# Design review: a minibinder for a Chloroflexota pentapeptide repeat protein

The target is a pentapeptide repeat-containing protein from Chloroflexota, or possibly one domain of it.

Target sequence: MADQQILEFIRQQLFERWNEFRQEHSEEAIDLSQADLSETNLGKMNLIRADLRGTNLRSADLWEATLTGAYLMEANLSNANLVQANLSYADLSRADLRDAVLRGANLVGALLKDANLKGADLCGANLKDAIVTSAQLSQAQPLDECL

The binder is a 94-residue miniprotein with this starting sequence: SRRLPKELREKLLKMFYKFLEEVRGDEDEKRRNLVKFIDKMLGLFDKFKKRHPQFSSEISKLIEKGYKVQKRVLKGEISFDEAAEEVEEIINQL

Co-folded model of the target and the binder:
Amino acid sequence: MADQQILEFIRQQLFERWNEFRQEHSEEAIDLSQADLSETNLGKMNLIRADLRGTNLRSADLWEATLTGAYLMEANLSNANLVQANLSYADLSRADLRDAVLRGANLVGALLKDANLKGADLCGANLKDAIVTSAQLSQAQPLDECL
Amino acid sequence: SRRLPKELREKLLKMFYKFLEEVRGDEDEKRRNLVKFIDKMLGLFDKFKKRHPQFSSEISKLIEKGYKVQKRVLKGEISFDEAAEEVEEIINQL
């Protein structure tokens, strides 16, 4: 059940205040699980270690968001903008990443087991130590078409 | 390399041993609760790192070790007891 305080910050687009709060409360659990955040602006938001399991993030804008260690199991990230997002050590197991834009994203150590990468744009993404199969990667956009 | 403040290590050890004393359930339940403890520990490392930039490099290495232990737990590659030992080792490197 998603935390109503965080939803209020998102609804009012108060990301600077949210990020300031997170700096002083970084040990506190953040529950956004099962929320509907489709088509929502979440750019540059501090979502470090947030619980986003089963969250609907379809077409959400997560440009430069910090999702280090976030729990995104079974999240819907189809068509999401994740350009330059930090997803290092995130758990994206079984997430839907179809057609997501992950240009320049940091995926170091991310868990992508059974994630759907069909059509995803991984140009410039850092996949060092990520848990992902070559079969999964072959479904993404060809890397030789990076501009 | 510089020694980190003894007070943070002692606080975290007290929290960790209290956690170990109170943790209940089967192996999977214990593992899930350990993941939550690691999240809290990493959050305290983040806060400490911000407040004490002179230790930033040292704390960043411990944060990375914490994430690696946590991901091995989530993948089922490590038992609760093995992971608990690694967490204690991370705290003792403070």

The site lies mostly in loops. It runs from a polar, acidic edge (target Gln23, Glu24, Ser26 and Glu27), through a centre formed by Arg49, Tyr71 and Tyr89, to a nonpolar patch at Leu111 and Ile131, with Asp91 and Asp129 nearby. Binder helix 2 covers the acidic edge, helix 3 reaches the nonpolar patch, and both meet the centre.

All structures and binding effects here are computed, and would need experiments to confirm them. Each mutant is compared with the parent sequence, meaning the best design up to that point.

## The two ends of the site

Once Lys50→Tyr is introduced, the design is predicted to bind much more tightly. The lysine on helix 2 only rests against target Gln23, whereas tyrosine keeps that contact and adds a hydrogen bond. Backbone hydrogen bonds also appear between binder Asp39 and target Arg49, and between binder Lys47 and target Ser26. A broad ring with a polar tip seems to suit this edge, and the mutation is carried forward.

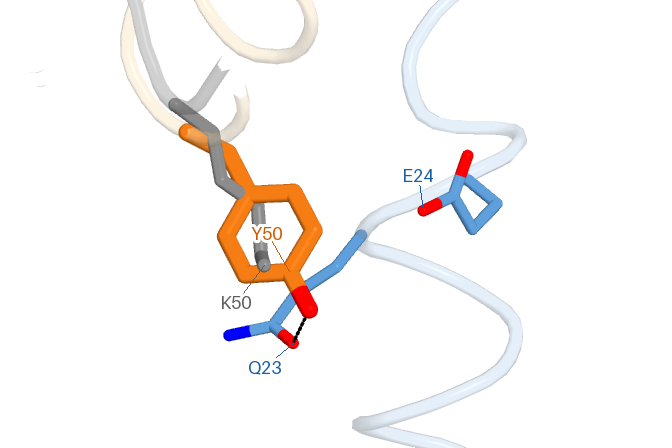
Lys50→Tyr beside target Gln23 and Glu24, with the old side chain in gray, the new one in orange and target residues in blue. Each close-up shows one of several predicted models, with close polar atoms joined by dashes; the text follows the consensus of the predictions, so the two can differ.

The model suggests that Leu74→Lys raises affinity. Leucine at this helix 3 position touches target Leu111, and the longer lysine reaches target Tyr71 as well. Binder Lys68 and Lys71 gain contact with target Tyr89, while binder Val35 and Gln70 lose interactions with target Tyr71 and the new Asp39 backbone bond disappears. Attraction to nearby target Asp91 may help, although no salt bridge is seen. Lys74 joins the parent sequence.

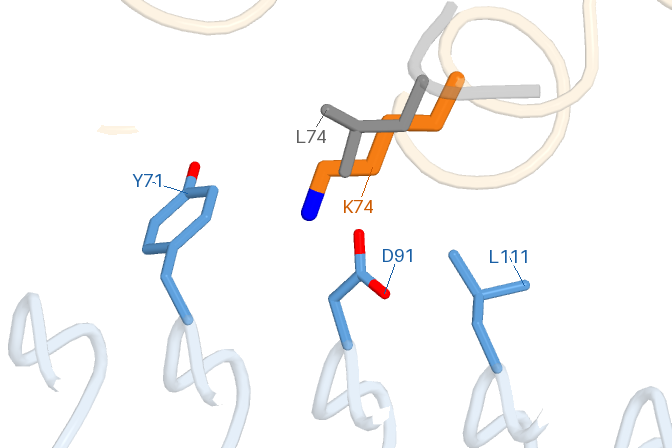
Leu74→Lys with target Tyr71, Asp91 and Leu111.

For the Gln70→Met/Lys71→Tyr mutant, the predicted strength of binding shrinks. Binder position 70 only grazes target Tyr71 with either side chain. At binder position 71, tyrosine keeps the lysine's contacts with target Gly109, Leu111 and Ile131 and its hydrogen bond to the Asp129 backbone, but loses Tyr89. That loss may outweigh a new salt bridge from binder Asp39 to target Arg49, though either mutation could be responsible. Neither is kept.

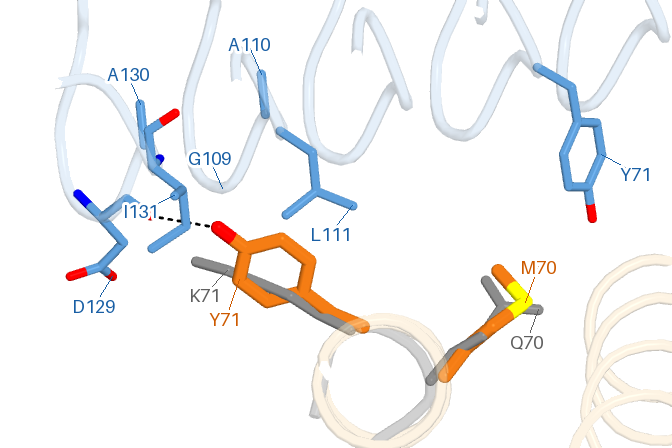
Gln70→Met/Lys71→Tyr near target Tyr71, Gly109, Leu111, Asp129 and Ile131.

## Arg49 and the acidic edge

The Asp39→Leu/Arg51→Lys mutant has computed binding far weaker than that of the parent sequence. In the parent, binder Asp39 lies against target Arg49 and Tyr71 and hydrogen-bonds to the tyrosine, while binder Arg51 forms a salt bridge with target Glu24. The mutant cannot be placed reliably on the target and is dropped. Leucine cannot make that hydrogen bond and lysine has a shorter reach than arginine, so both changes may contribute.

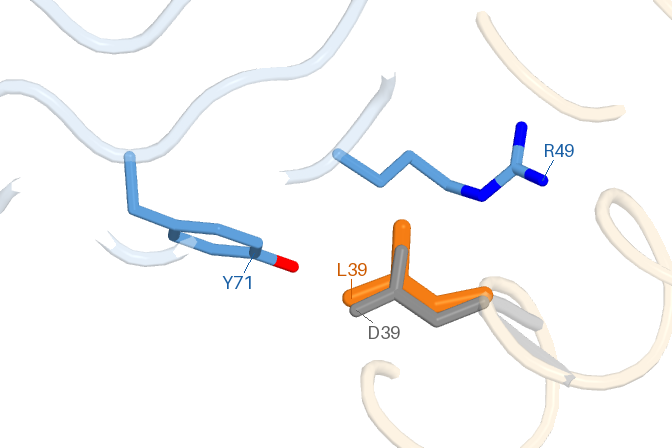
Asp39→Leu laid onto the parent's pose, with target Arg49 and Tyr71.

With Lys47→Ser in place, the design is expected to become a much weaker binder. The lysine touches target Glu24, shares a backbone hydrogen bond with Ser26 and pairs with the charge of Glu27. No dependable complex emerges for serine, which is presumably too short and lacks the charge this edge favors. Lys47 stays.

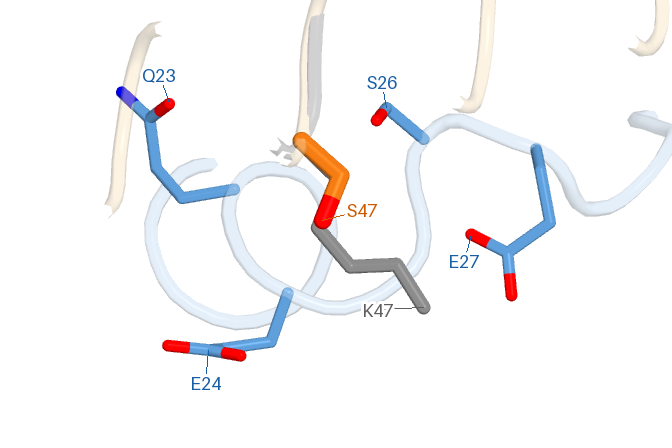
Lys47→Ser overlaid on the parent's pose, near target Gln23, Glu24, Ser26 and Glu27.

According to the model, Asp39→Tyr/Asp46→Tyr leaves affinity far lower than before. Both binder aspartates meet target Arg49, Asp46 through a salt bridge. The mutant's binding position is uncertain, but trading two small acids for bulky neutral rings probably removes charge complementarity and crowds the arginine. The pair is set aside.

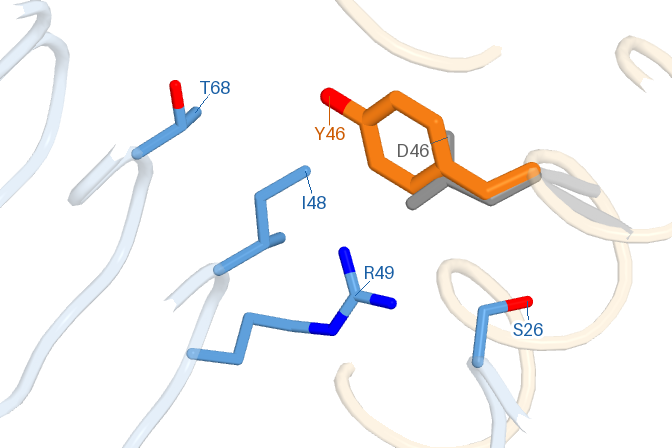
Asp46→Tyr laid onto the parent's pose, with target Ser26, Ile48, Arg49 and Thr68.

## Tyr89 and the nonpolar patch

For the Glu64→Gln mutant, modelled binding strength falls sharply. This helix 3 glutamate hydrogen-bonds to target Tyr89 in the starting design but only brushes it in the parent sequence, and the mutant has no trustworthy bound structure. So slight a contact does not explain so large a loss. Glu64 is retained.

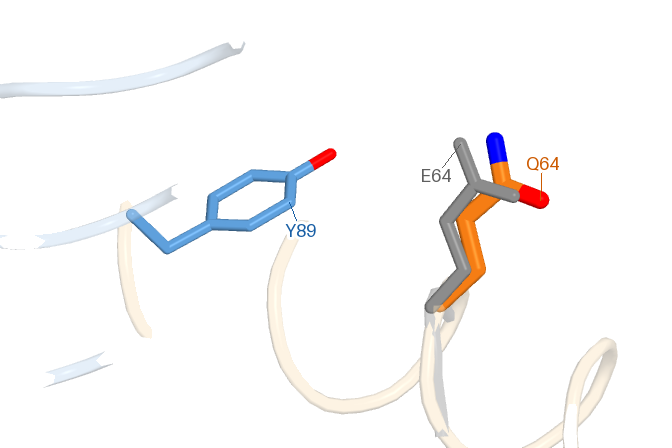
Glu64→Gln overlaid on the parent's pose beside target Tyr89.

The Leu44→His/Lys68→Glu mutant is predicted to bind more strongly than the parent sequence. Histidine sits against target Glu27 as leucine does, offering the acid a more polar neighbour. Glutamate keeps the lysine's contact with target Tyr89 and adds a hydrogen bond to it. The gain comes despite Glu68 approaching the like charge of target Asp129 and binder Lys40 losing touch with target Glu27. Neither mutation can be credited alone, and both are carried forward.

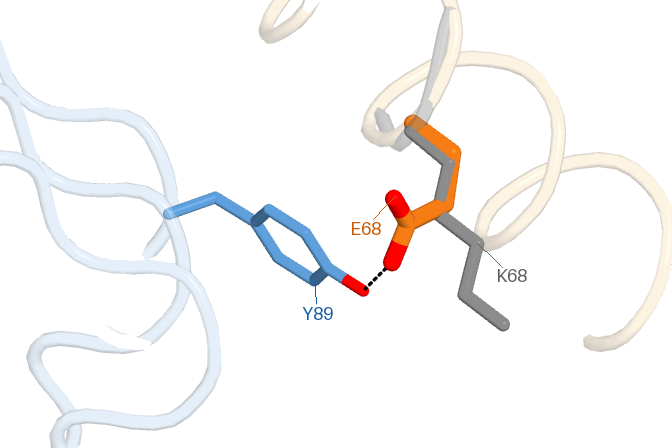
Lys68→Glu next to target Tyr89.

Once Lys75→Ile is introduced, the design becomes a tighter binder in the model. Lysine touches target Leu111 and Ile131, while isoleucine touches only Leu111. The benefit may therefore come from a better chemical match, with a compact hydrocarbon replacing a charged side chain against a nonpolar surface. Ile75 enters the parent sequence.

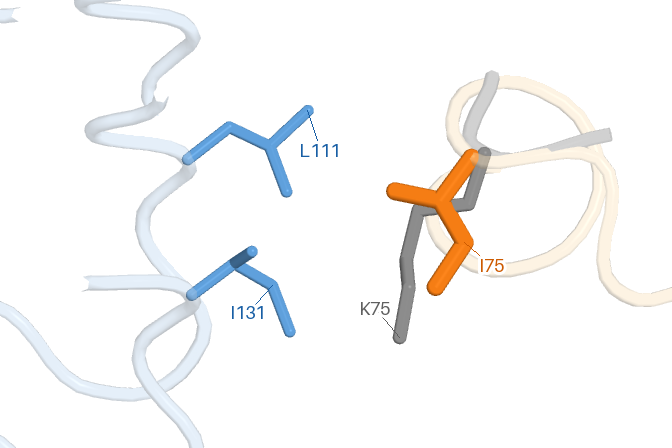
Lys75→Ile with target Leu111 and Ile131.

## The centre and its helix 3 flank

The model suggests that Asp39→Tyr/Leu42→Ile lowers affinity greatly. Both new side chains still meet target Arg49, but binder position 39 exchanges its hydrogen bond to target Tyr71 for one to the Gly69 backbone. Binder Tyr67 loses both its hydrogen bond and its packing with target Arg49, and binder Lys71 parts from target Tyr89. The pair appears to disturb its neighbours at the centre and is not kept.

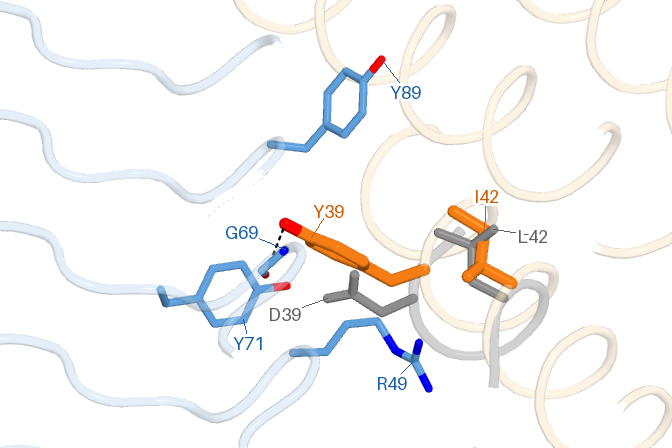
Asp39→Tyr/Leu42→Ile among target Arg49, Gly69, Tyr71 and Tyr89.

For the Glu68→Leu/Ile75→Trp mutant, computed binding strength declines. Leucine still touches target Tyr89 but cannot hydrogen-bond to it, and tryptophan leaves target Leu111 for Lys113 and Ile131. Relieving the like-charge approach to target Asp129 apparently does not compensate, so the parent sequence stands.

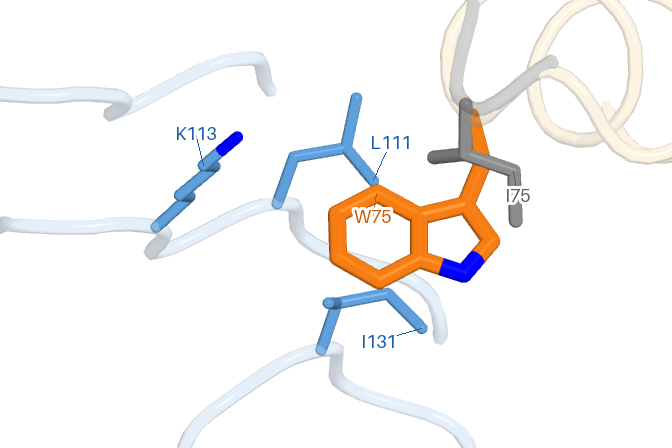
Ile75→Trp with target Leu111, Lys113 and Ile131.

The Lys74→Asp mutant is expected to bind far more weakly than the parent sequence. The short aspartate loses the lysine's contacts with target Tyr71 and Leu111 and puts a negative charge near target Asp91. Lost packing and repulsion probably both count, and Lys74 remains.

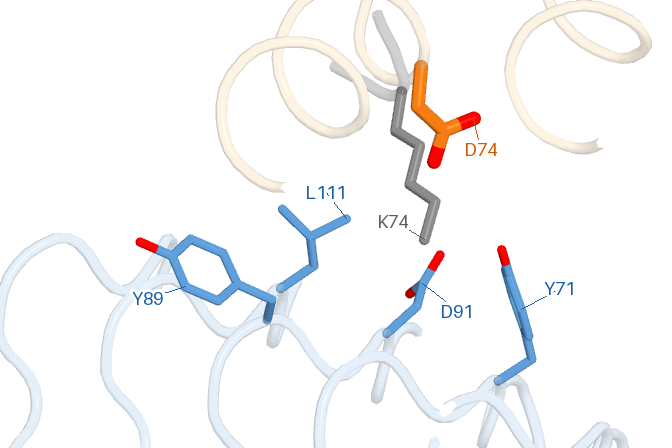
Lys74→Asp near target Tyr71, Tyr89, Asp91 and Leu111.

With Asn33→Asp/Lys71→Tyr introduced, the design is predicted to be a weaker binder. Position 33 makes no lasting target contact in either form, and this time the tyrosine keeps all of the lysine's partners. However, binder Glu68 and Ile75 lose their packing with target Tyr89 and Leu111, respectively, even as binder Lys47 and Glu64 gain hydrogen bonds to the target's Glu24 backbone and Tyr89. The pair is dropped. Both mutants containing Lys71→Tyr fall behind, which suggests the ring fits less well, though neither isolates it.

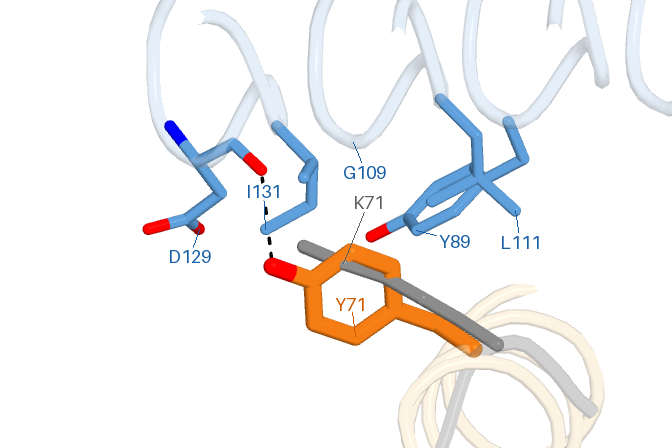
Lys71→Tyr with target Tyr89, Gly109, Leu111, Asp129 and Ile131.

## The middle of helix 2

In the model, Leu42→Glu leaves affinity far lower than before. Leucine rests against target Arg49, and although an acid might seem a natural partner for arginine, the mutant finds no convincing placement. This position probably serves to cover the arginine with nonpolar surface, with binder Asp46 already supplying the countercharge. Leu42 is retained.

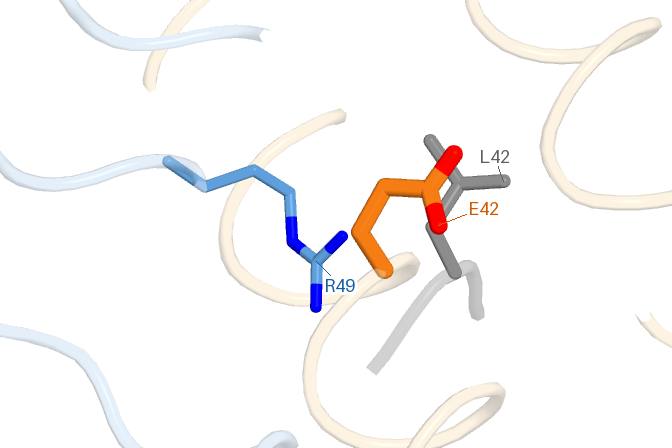
Leu42→Glu laid onto the parent's pose beside target Arg49.

For the Lys47→Phe mutant, predicted binding strength drops steeply. The bound arrangement is again uncertain, and phenylalanine cannot replace the salt bridge to target Glu27. Since a small polar residue and a large nonpolar one both fare poorly here, the positive charge is probably what matters. The mutation is discarded.

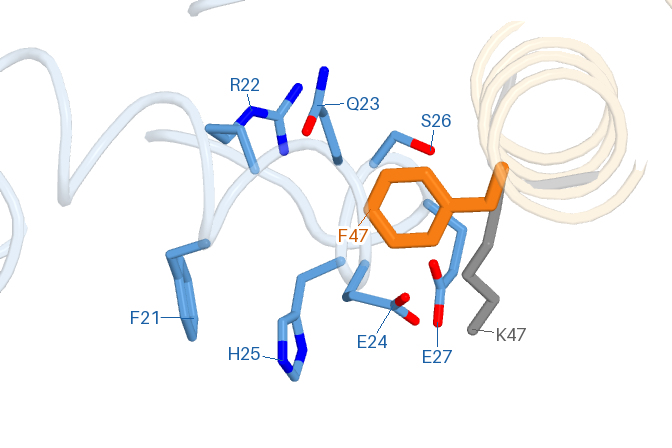
Lys47→Phe overlaid on the parent's pose, along target residues Phe21 to Glu27.

The Leu42→Phe mutant has modelled binding far weaker than that of the parent sequence. The ring still touches target Arg49, but binder Tyr67 loses its packing there and binder Lys71 loses target Tyr89, while binder Lys47 gains a hydrogen bond to the target's Glu24 backbone. The same losses accompany Asp39→Tyr/Leu42→Ile, suggesting that shape matters here as well as nonpolar character. Leu42 stays.

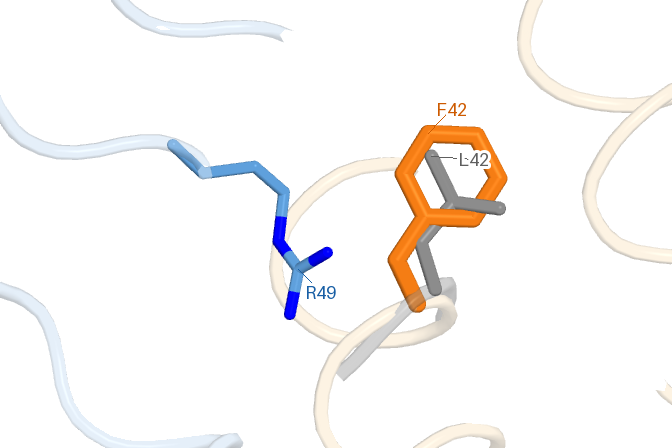
Leu42→Phe against target Arg49.

## The whole interface

The best design in the series carries Leu44→His/Lys50→Tyr/Lys68→Glu/Leu74→Lys/Lys75→Ile and is predicted to bind far better than the start.

Its sequence is: SRRLPKELREKLLKMFYKFLEEVRGDEDEKRRNLVKFIDKMLGHFDKFKYRHPQFSSEISKLIEKGYEVQKRVKIGEISFDEAAEEVEEIINQL

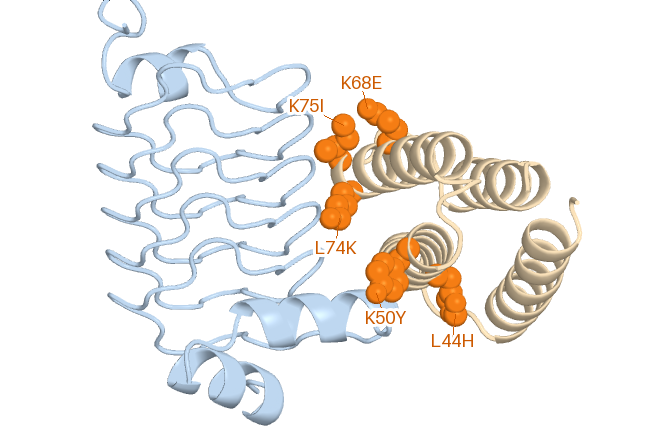
The final complex, with the target in pale blue, the binder in pale orange and side chains that differ from the start as orange spheres.

The predictions favor a binder that surrounds target Arg49 with small acids at positions 39 and 46, leucine at 42 and tyrosine at 67. At the acidic edge, they favor positive charges at binder positions 47 and 51, facing target Glu27 and Glu24, and a tyrosine at 50 against target Gln23. On helix 3, they favor long lysines at 71 and 74 and a compact nonpolar residue at 75, all meeting target Leu111. Binder His44 and Glu68 are supported as a pair, and Glu64 is worth keeping even though its role is unclear.

The predictions argue against new aromatic bulk around target Arg49, an acid at binder position 42 or 74, and loss of the charge at 47. A replacement can keep its own contacts while its neighbours lose theirs, so any change near the centre calls for a check that binder Tyr67 still lies against target Arg49.